Swaps in a nanobody against a YbaK-domain protein

The starting design is a 121-residue nanobody modelled against a YbaK/aminoacyl-tRNA synthetase-associated domain-containing protein. The effects on binding described here, like the structures behind them, are predicted rather than measured.

Target: MNTQDLYENNIKLLKSLNVQFKECTSEPVLSYETAEKVRKEFGLTGTESKSLFLKAKDGKYYMFVSVEGKRADFEKIKDKLGVKISVASQEELKSQTGCEPYCAIPFGYPKEITILIDPEIYNQQKFIFSPGPTEKTIEIAGKDVEIIFSALPNNKIRL

Starting design: QVQLVESGGGLVQAGGSLRLSCAASGFTLSNSAAWWYRQAPGKEREWVAAILTSIDKTWYADSVKGRFTISRDNAKNTVYLQMNSLKPEDTAVYYCNVAELDGDLNSPAYWGQGTQVTVSA

The predicted pose of the binder on its target:
Amino acid sequence: MNTQDLYENNIKLLKSLNVQFKECTSEPVLSYETAEKVRKEFGLTGTESKSLFLKAKDGKYYMFVSVEGKRADFEKIKDKLGVKISVASQEELKSQTGCEPYCAIPFGYPKEITILIDPEIYNQQKFIFSPGPTEKTIEIAGKDVEIIFSALPNNKIRL
Amino acid sequence: QVQLVESGGGLVQAGGSLRLSCAASGFTLSNSAAWWYRQAPGKEREWVAAILTSIDKTWYADSVKGRFTISRDNAKNTVYLQMNSLKPEDTAVYYCNVAELDGDLNSPAYWGQGTQVTVSA
């Protein structure tokens, strides 16, 4: 799986669920400062997503999905999962999901990746995320976030 | 103290070349994203090129593809912009922007002060 496959999975899913979305092309968004500049340029008013790729001591992989400004609480996640976790390497991110380095995405990767959901993602008026390529940004209505995540084949754990 | 210092700007005739440097101090550039932006008088700042320094992956704005090359030398803690086949519309102040990448994406981004590039007809 590569970045183009992730993009196609994202677009196919959004269309199949009849989710309306804005799609923008820009410089690669690899920092929150750059994300803010792109939001201003394209008139996006939604909340930026945050994703962090984790590995467990037992070899399983997890994608933590939340919103910009929130930190992953590793002790809370460890307590919830019953296993020690750490940030996966950028090589593991690429090989396991197809994401570009430092650009984990909220969905579109293989079903073997379990998603750790910060329920804050369901409390947004609009939600902004990358569909894989760092130069692409998507904004959707907040009401559609739960529709998307409910339709994913991935196992999901609500934090 | 983190600092980014751009250099290598100047006056050049159309068709000429310049190499810009962005030297970083106060942090290690090897796990960073770096961008070059430019701003012509009376215009909005626009993106030119970007690089992920750890794996040498690069991106370019359409207006500069094939003419400009972004690169890095992690040992010298420096990002470069090689500008070939320069045109008068490339006249601008060029700015370096760098963000350290730490996997949680909470690290700040830094800007240099800029270096002037002037391309005469």

Numbering runs sequentially along each chain, without an antibody scheme. The binder's CDR1, CDR2 and nearby framework cover the target's loop at Glu27, Pro28 and Leu30, while CDR3 reaches target Tyr32, Glu33, Lys50 and Tyr102. Every swap is in the binder, and each trial is compared with the reference, the best design so far.

Trial 1 changes asparagine 97 to glycine, leucine 101 to proline, aspartate 104 to alanine and leucine 105 to asparagine. On the target, the asparagine grazes Glu33 and Thr34, the leucines pack against Tyr102 and Tyr32 respectively, and the aspartate forms a salt bridge with Lys50. The variant shows much poorer predicted binding. No reliable pose emerges, perhaps because a charge pair and two hydrophobic contacts go at once.

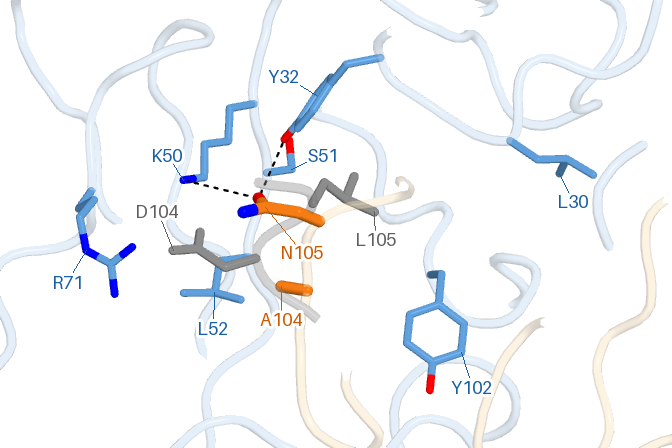
Leucine 105 to asparagine and aspartate 104 to alanine near target Tyr32 and Lys50, with old side chains gray, new ones orange and the target blue. Throughout, dashed lines are the polar contacts of just the one model drawn; only those that persist from model to model count as bonds in the text.

Trial 2 takes leucine 101 to alanine, aspartate 104 to glutamate and alanine 109 to arginine, at positions touching target Tyr102, Lys50 and Glu33 respectively. Predicted binding suffers badly, and the pose is uncertain. Keeping a negative charge at 104 does not rescue this combination.

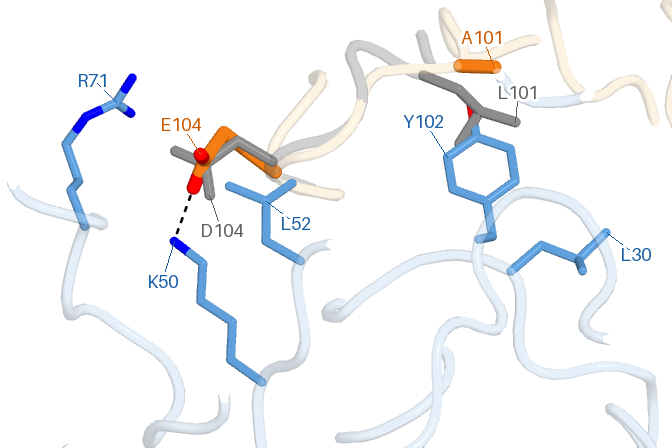
Aspartate 104 to glutamate and leucine 101 to alanine, with target Lys50 and Tyr102.

Trial 3 changes glycine 103 to proline in CDR3, where the glycine only brushes target Leu52, Gln90 and Tyr102. Swapping in proline is expected to make a stronger binder, and this becomes the reference. The ring packs against target Val87 and Tyr102, and binder Asn31 also settles against Tyr102, though packing by binder Leu105 on target Tyr32 and binder Trp111 on target Glu33 lapses. Proline probably adds nonpolar surface while stiffening the loop.

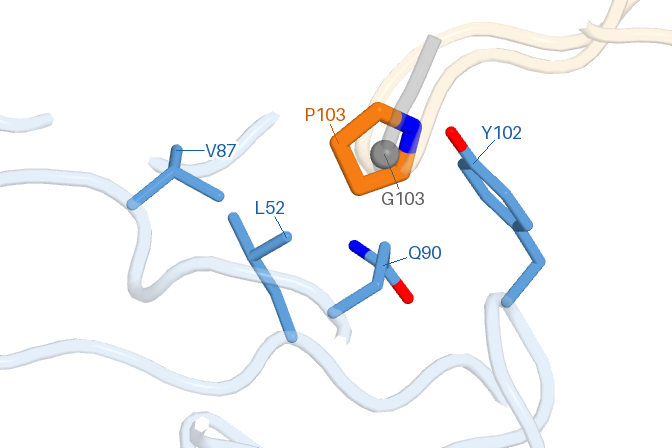
Glycine 103 to proline, with target Val87 and Tyr102.

In trial 4, consider alanine 33 to tryptophan, tryptophan 35 to valine, aspartate 104 to glutamine and asparagine 106 to tyrosine. On the target, the alanine touches Leu30, the tryptophan packs on Glu27 and Leu30 and hydrogen-bonds to the Pro28 backbone, the aspartate engages Lys50 and Leu52, and the asparagine meets Tyr32. Predicted affinity is lowered. Binder Trp33 reaches target Pro28, and binder Gln104 spreads to target Arg71, Ala72 and Phe74. These gains apparently cannot offset Val35 losing contact and the salt bridge becoming a hydrogen bond.

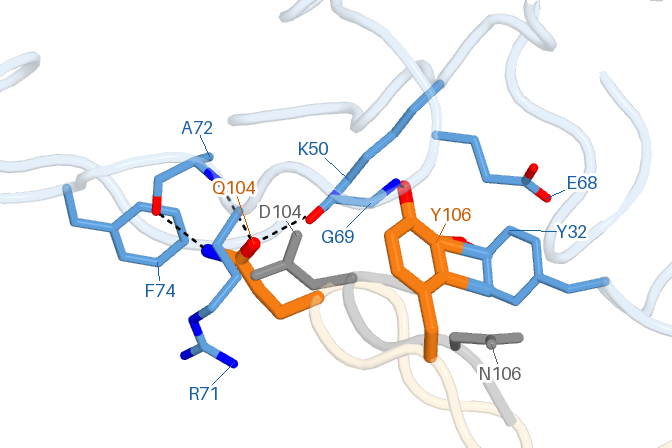
Aspartate 104 to glutamine and asparagine 106 to tyrosine, with target Tyr32, Lys50 and Arg71.

Trial 5 changes aspartate 102 to serine, at a position skimming target Tyr102. The variant shows essentially unchanged predicted binding and is not kept. Serine is equally peripheral, so the charge seems dispensable, although neighbouring CDR3 contacts shift.

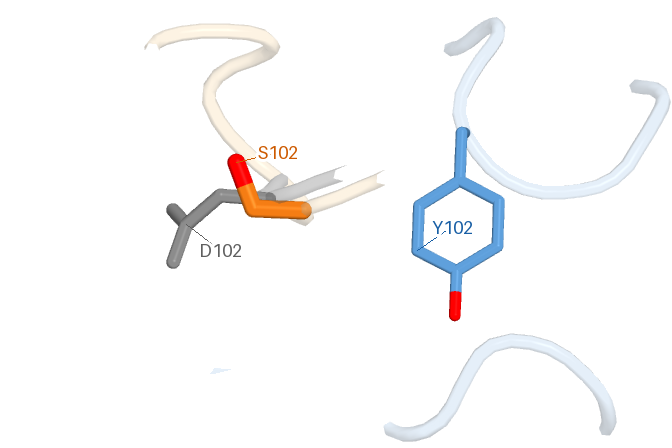
Aspartate 102 to serine, beside target Tyr102.

Trial 6 takes alanine 99 to leucine, aspartate 104 to asparagine and asparagine 106 to tyrosine. The alanine lightly touches target Ser31, the aspartate pairs with target Lys50, and the asparagine packs on target Tyr32. Predicted binding suffers heavily, with no trustworthy pose. Neutralising position 104 is a plausible cause, but the added bulk could also matter.

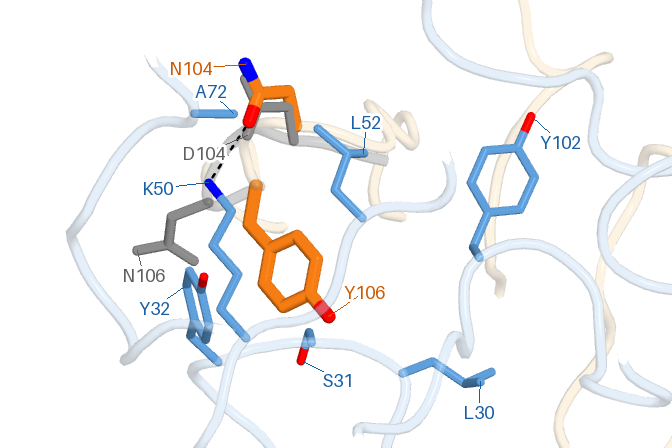
Aspartate 104 to asparagine and asparagine 106 to tyrosine, with target Tyr32 and Lys50.

Trial 7 changes tryptophan 59 to methionine in CDR2, where the ring covers target Pro28 and Leu30. Methionine should leave an about equally good binder in the model, and the reference stands. It keeps Pro28 and trades Leu30 for target Glu135, suggesting that a flexible nonpolar chain can replace the ring.

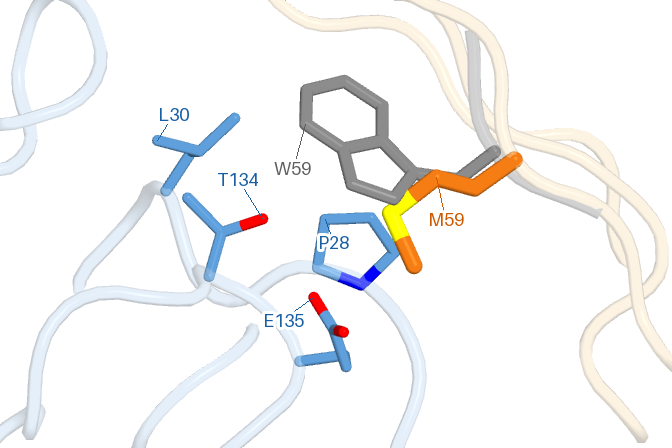
Tryptophan 59 to methionine, with target Pro28, Leu30 and Glu135.

In trial 8, consider alanine 33 to lysine, aspartate 102 to tryptophan, proline 103 to tyrosine and asparagine 106 to valine. On the target, the alanine touches Leu30, the aspartate grazes Tyr102, the proline packs on Val87 and Tyr102, and the asparagine meets Tyr32. Predicted affinity is sharply lowered, and no dependable pose forms. Losing the proline and placing a charge beside a leucine are both suspects.

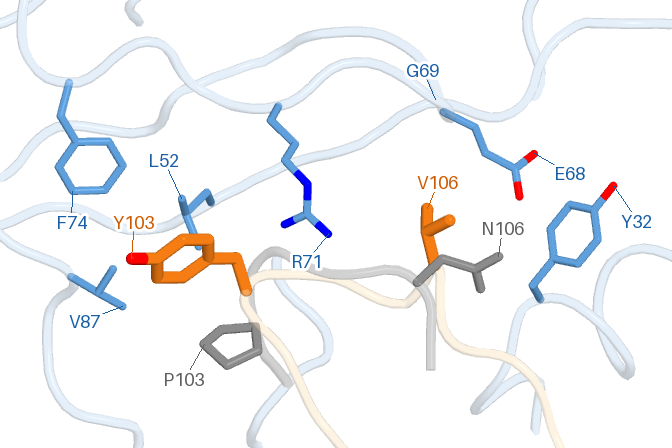
Proline 103 to tyrosine and asparagine 106 to valine, with target Tyr32 and Val87.

Trial 9 changes leucine 52 to isoleucine, leucine 101 to alanine and proline 103 to glycine. The first lies against target Leu30, and the others against target Tyr102, with the proline also reaching Val87. The variant shows far poorer predicted binding and no settled pose. Stripping two nonpolar contacts from that tyrosine is a likely reason.

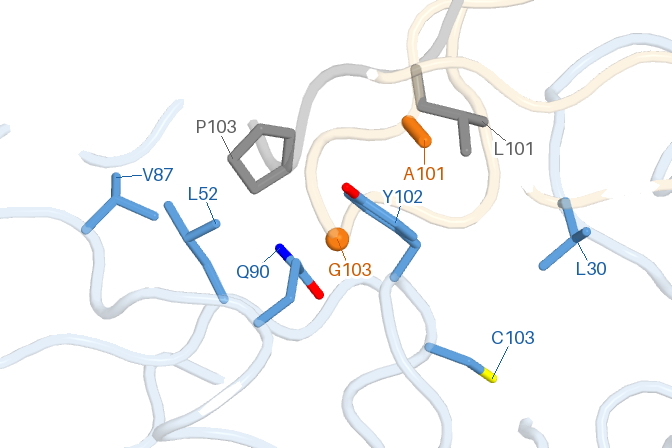
Proline 103 to glycine and leucine 101 to alanine, with target Val87 and Tyr102.

Trial 10 takes leucine 105 to glycine, removing a side chain that now rests on target Arg71. Predicted binding is largely unaffected, and the swap is dropped. Glycine only brushes target Tyr32, so the leucine's packing appears to contribute little.

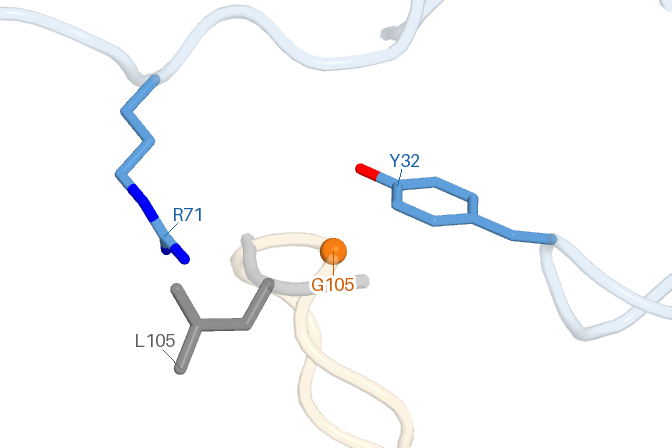
Leucine 105 to glycine, with target Tyr32 and Arg71.

Trial 11 changes tryptophan 59 to leucine, asparagine 97 to histidine, aspartate 102 to glutamate and alanine 109 to glutamine. On the target, the tryptophan covers Pro28 and Leu30, the asparagine and aspartate graze Glu33 and Tyr102 respectively, and the alanine packs on Glu33. These swaps are expected to leave a weaker binder. Leu59 makes the contacts methionine did, and Gln109 hydrogen-bonds to target Ser31. However, binder Asp104 loses its backbone hydrogen bond to target Lys50 and its packing on target Leu52. Trial 5 tolerates those same losses, so the contacts do not explain the decline.

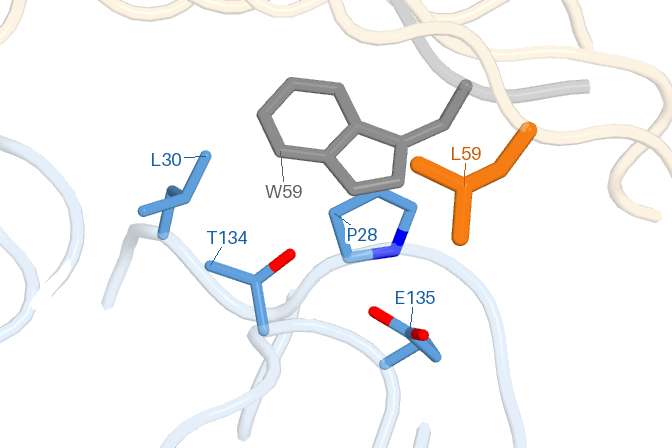
Tryptophan 59 to leucine, with target Pro28, Leu30 and Glu135.

In trial 12, consider asparagine 31 to arginine, leucine 52 to isoleucine and leucine 101 to methionine. The asparagine hydrogen-bonds to target Tyr102, and the leucines pack on target Leu30 and Tyr102 respectively. Predicted affinity is lowered. Both nonpolar replacements keep their partners, but Arg31 finds none, so the missing hydrogen bond may be responsible.

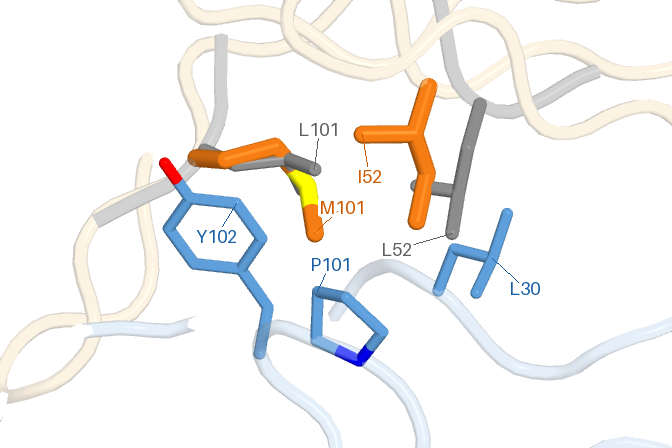
Leucine 52 to isoleucine and leucine 101 to methionine, with target Leu30 and Tyr102.

Trial 13 changes alanine 33 to glycine, aspartate 104 to serine and alanine 109 to glutamine, at positions touching target Leu30, Lys50 and Glu33 respectively. The variant shows much poorer predicted binding and cannot be placed reliably. Serine cannot form the salt bridge, which again points to position 104 without isolating it.

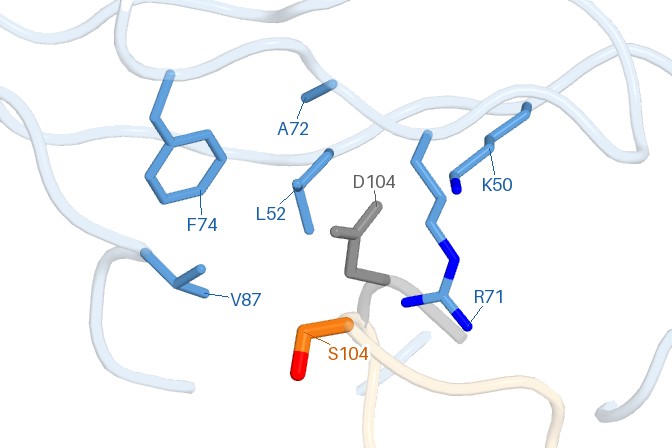
Aspartate 104 to serine, with target Lys50, Leu52 and Arg71.

Trial 14 takes isoleucine 55 to valine, asparagine 106 to arginine and serine 107 to glycine. The isoleucine touches target Pro101, the asparagine meets target Tyr32, and the serine has no lasting partner. Predicted binding improves, and all three swaps enter the reference. Arg106 lies along target Leu30, Ser31 and Tyr32, while Val55 and Gly107 make no consistent contact. Binder Trp59 gains a hydrogen bond to target Glu135. Arginine's reach may help, though the credit cannot be divided.

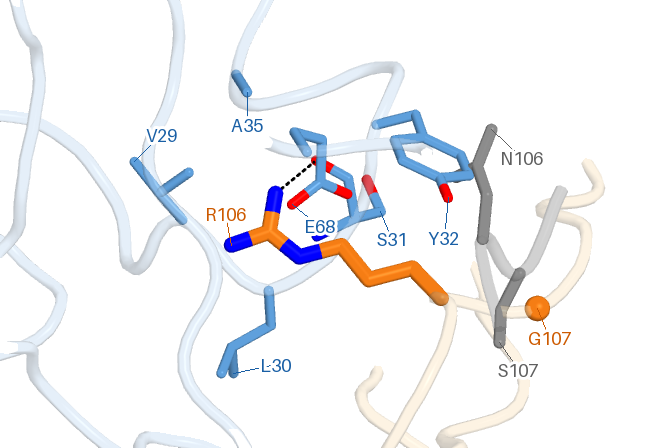
Asparagine 106 to arginine and serine 107 to glycine, with target Leu30, Ser31 and Tyr32.

Trial 15 changes leucine 29 to isoleucine, threonine 53 to valine, glutamate 100 to arginine and leucine 105 to glutamine. Only the last holds a contact, packing on target Gly69 and Arg71. The swaps are expected to make a stronger binder, and all four carry forward. Gln105 hydrogen-bonds to target Arg71, although binder Leu52 and Trp59 slip off target Leu30. A polar partner may suit the arginine better, but the other three swaps, still out of contact, could act indirectly.

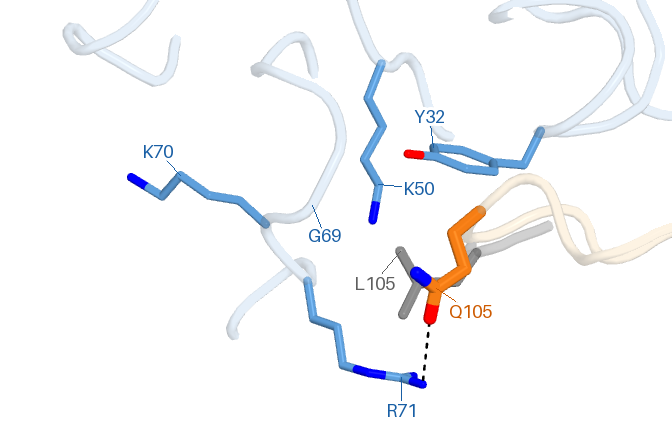
Leucine 105 to glutamine, with target Gly69 and Arg71.

In trial 16, consider tryptophan 35 to leucine, tryptophan 59 to valine, aspartate 102 to tryptophan and glycine 107 to asparagine. On the target, the first tryptophan engages Glu27, Pro28 and Leu30, the second Pro28 and Glu135, the aspartate skims Tyr102, and the glycine shares a backbone hydrogen bond with Tyr32. Predicted affinity is greatly lowered. Leu35 retains only Glu27, Val59 loses the hydrogen bond to Glu135, and binder Asp104 loses its salt bridge with target Lys50. Contacts at 102 and 107 persist. As in trial 4, removing the ring at 35 looks costly.

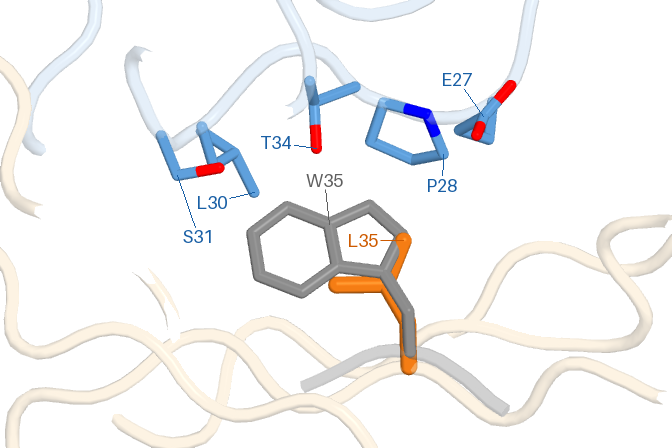
Tryptophan 35 to leucine, with target Glu27, Pro28 and Leu30.

Trial 17 changes asparagine 31 to aspartate, lysine 57 to phenylalanine and arginine 106 to methionine. The asparagine hydrogen-bonds to target Tyr102, while the lysine and arginine form salt bridges with target Glu100 and Glu48 respectively. The variant shows about unchanged predicted binding and is not kept. Asp31 preserves the hydrogen bond, Phe57 packs on Glu100, and Met106 covers target Leu30, Ser31 and Tyr32, with a backbone hydrogen bond to target Glu68. These contacts may compensate for the two lost charge pairs.

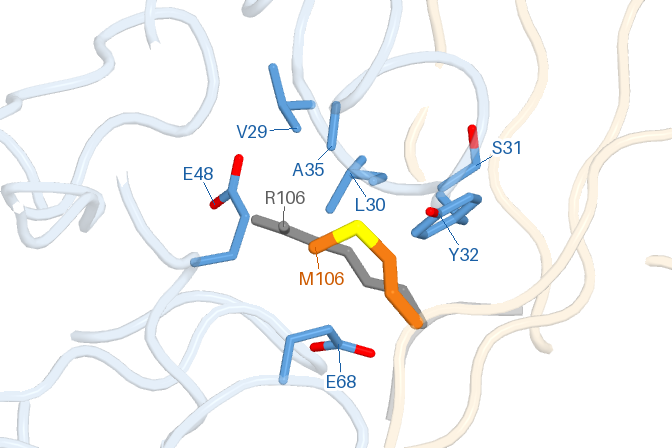
Arginine 106 to methionine, with target Ser31, Tyr32 and Glu48.

The best design is the one from trial 15, carrying the swaps of trials 3, 14 and 15. It has a confidently modelled interface and far better predicted binding than the start.

Final design: QVQLVESGGGLVQAGGSLRLSCAASGFTISNSAAWWYRQAPGKEREWVAAILVSVDKTWYADSVKGRFTISRDNAKNTVYLQMNSLKPEDTAVYYCNVARLDPDQRGPAYWGQGTQVTVSA

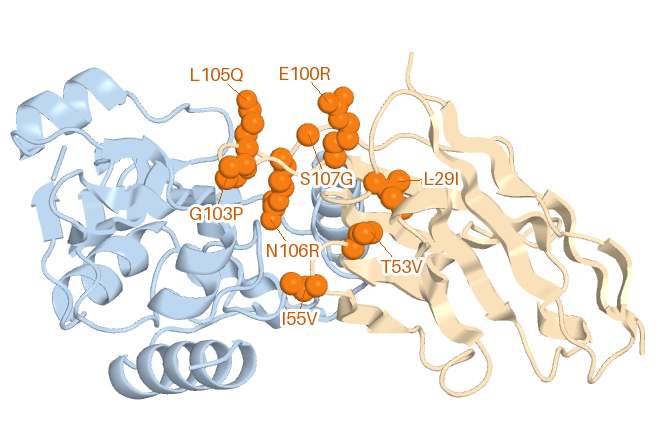
The final complex, with the target pale blue, the binder pale orange and side chains differing from the start as orange spheres.

The predictions favor a binder that covers the target's Glu27, Pro28 and Leu30 with aromatic side chains: Tyr37, Trp47 and Trp35, whose ring can both pack and hydrogen-bond. Around target Tyr102 they favor a hydrogen-bonding residue at binder 31, leucine at 101 and proline at 103, the only gain traced to a single swap. They also favor Asp104 pairing with target Lys50 and Arg71, a polar Gln105 beside it, and a long side chain at 106, arginine or methionine, along target Ser31 and Tyr32.

Binder position 59 accepts methionine, and 102 accepts serine. The predictions argue against shrinking Trp35 or Leu101, or replacing Ala33, Pro103 or Asp104. Apart from the proline, these cautions rest only on combined swaps, so each position's share remains uncertain.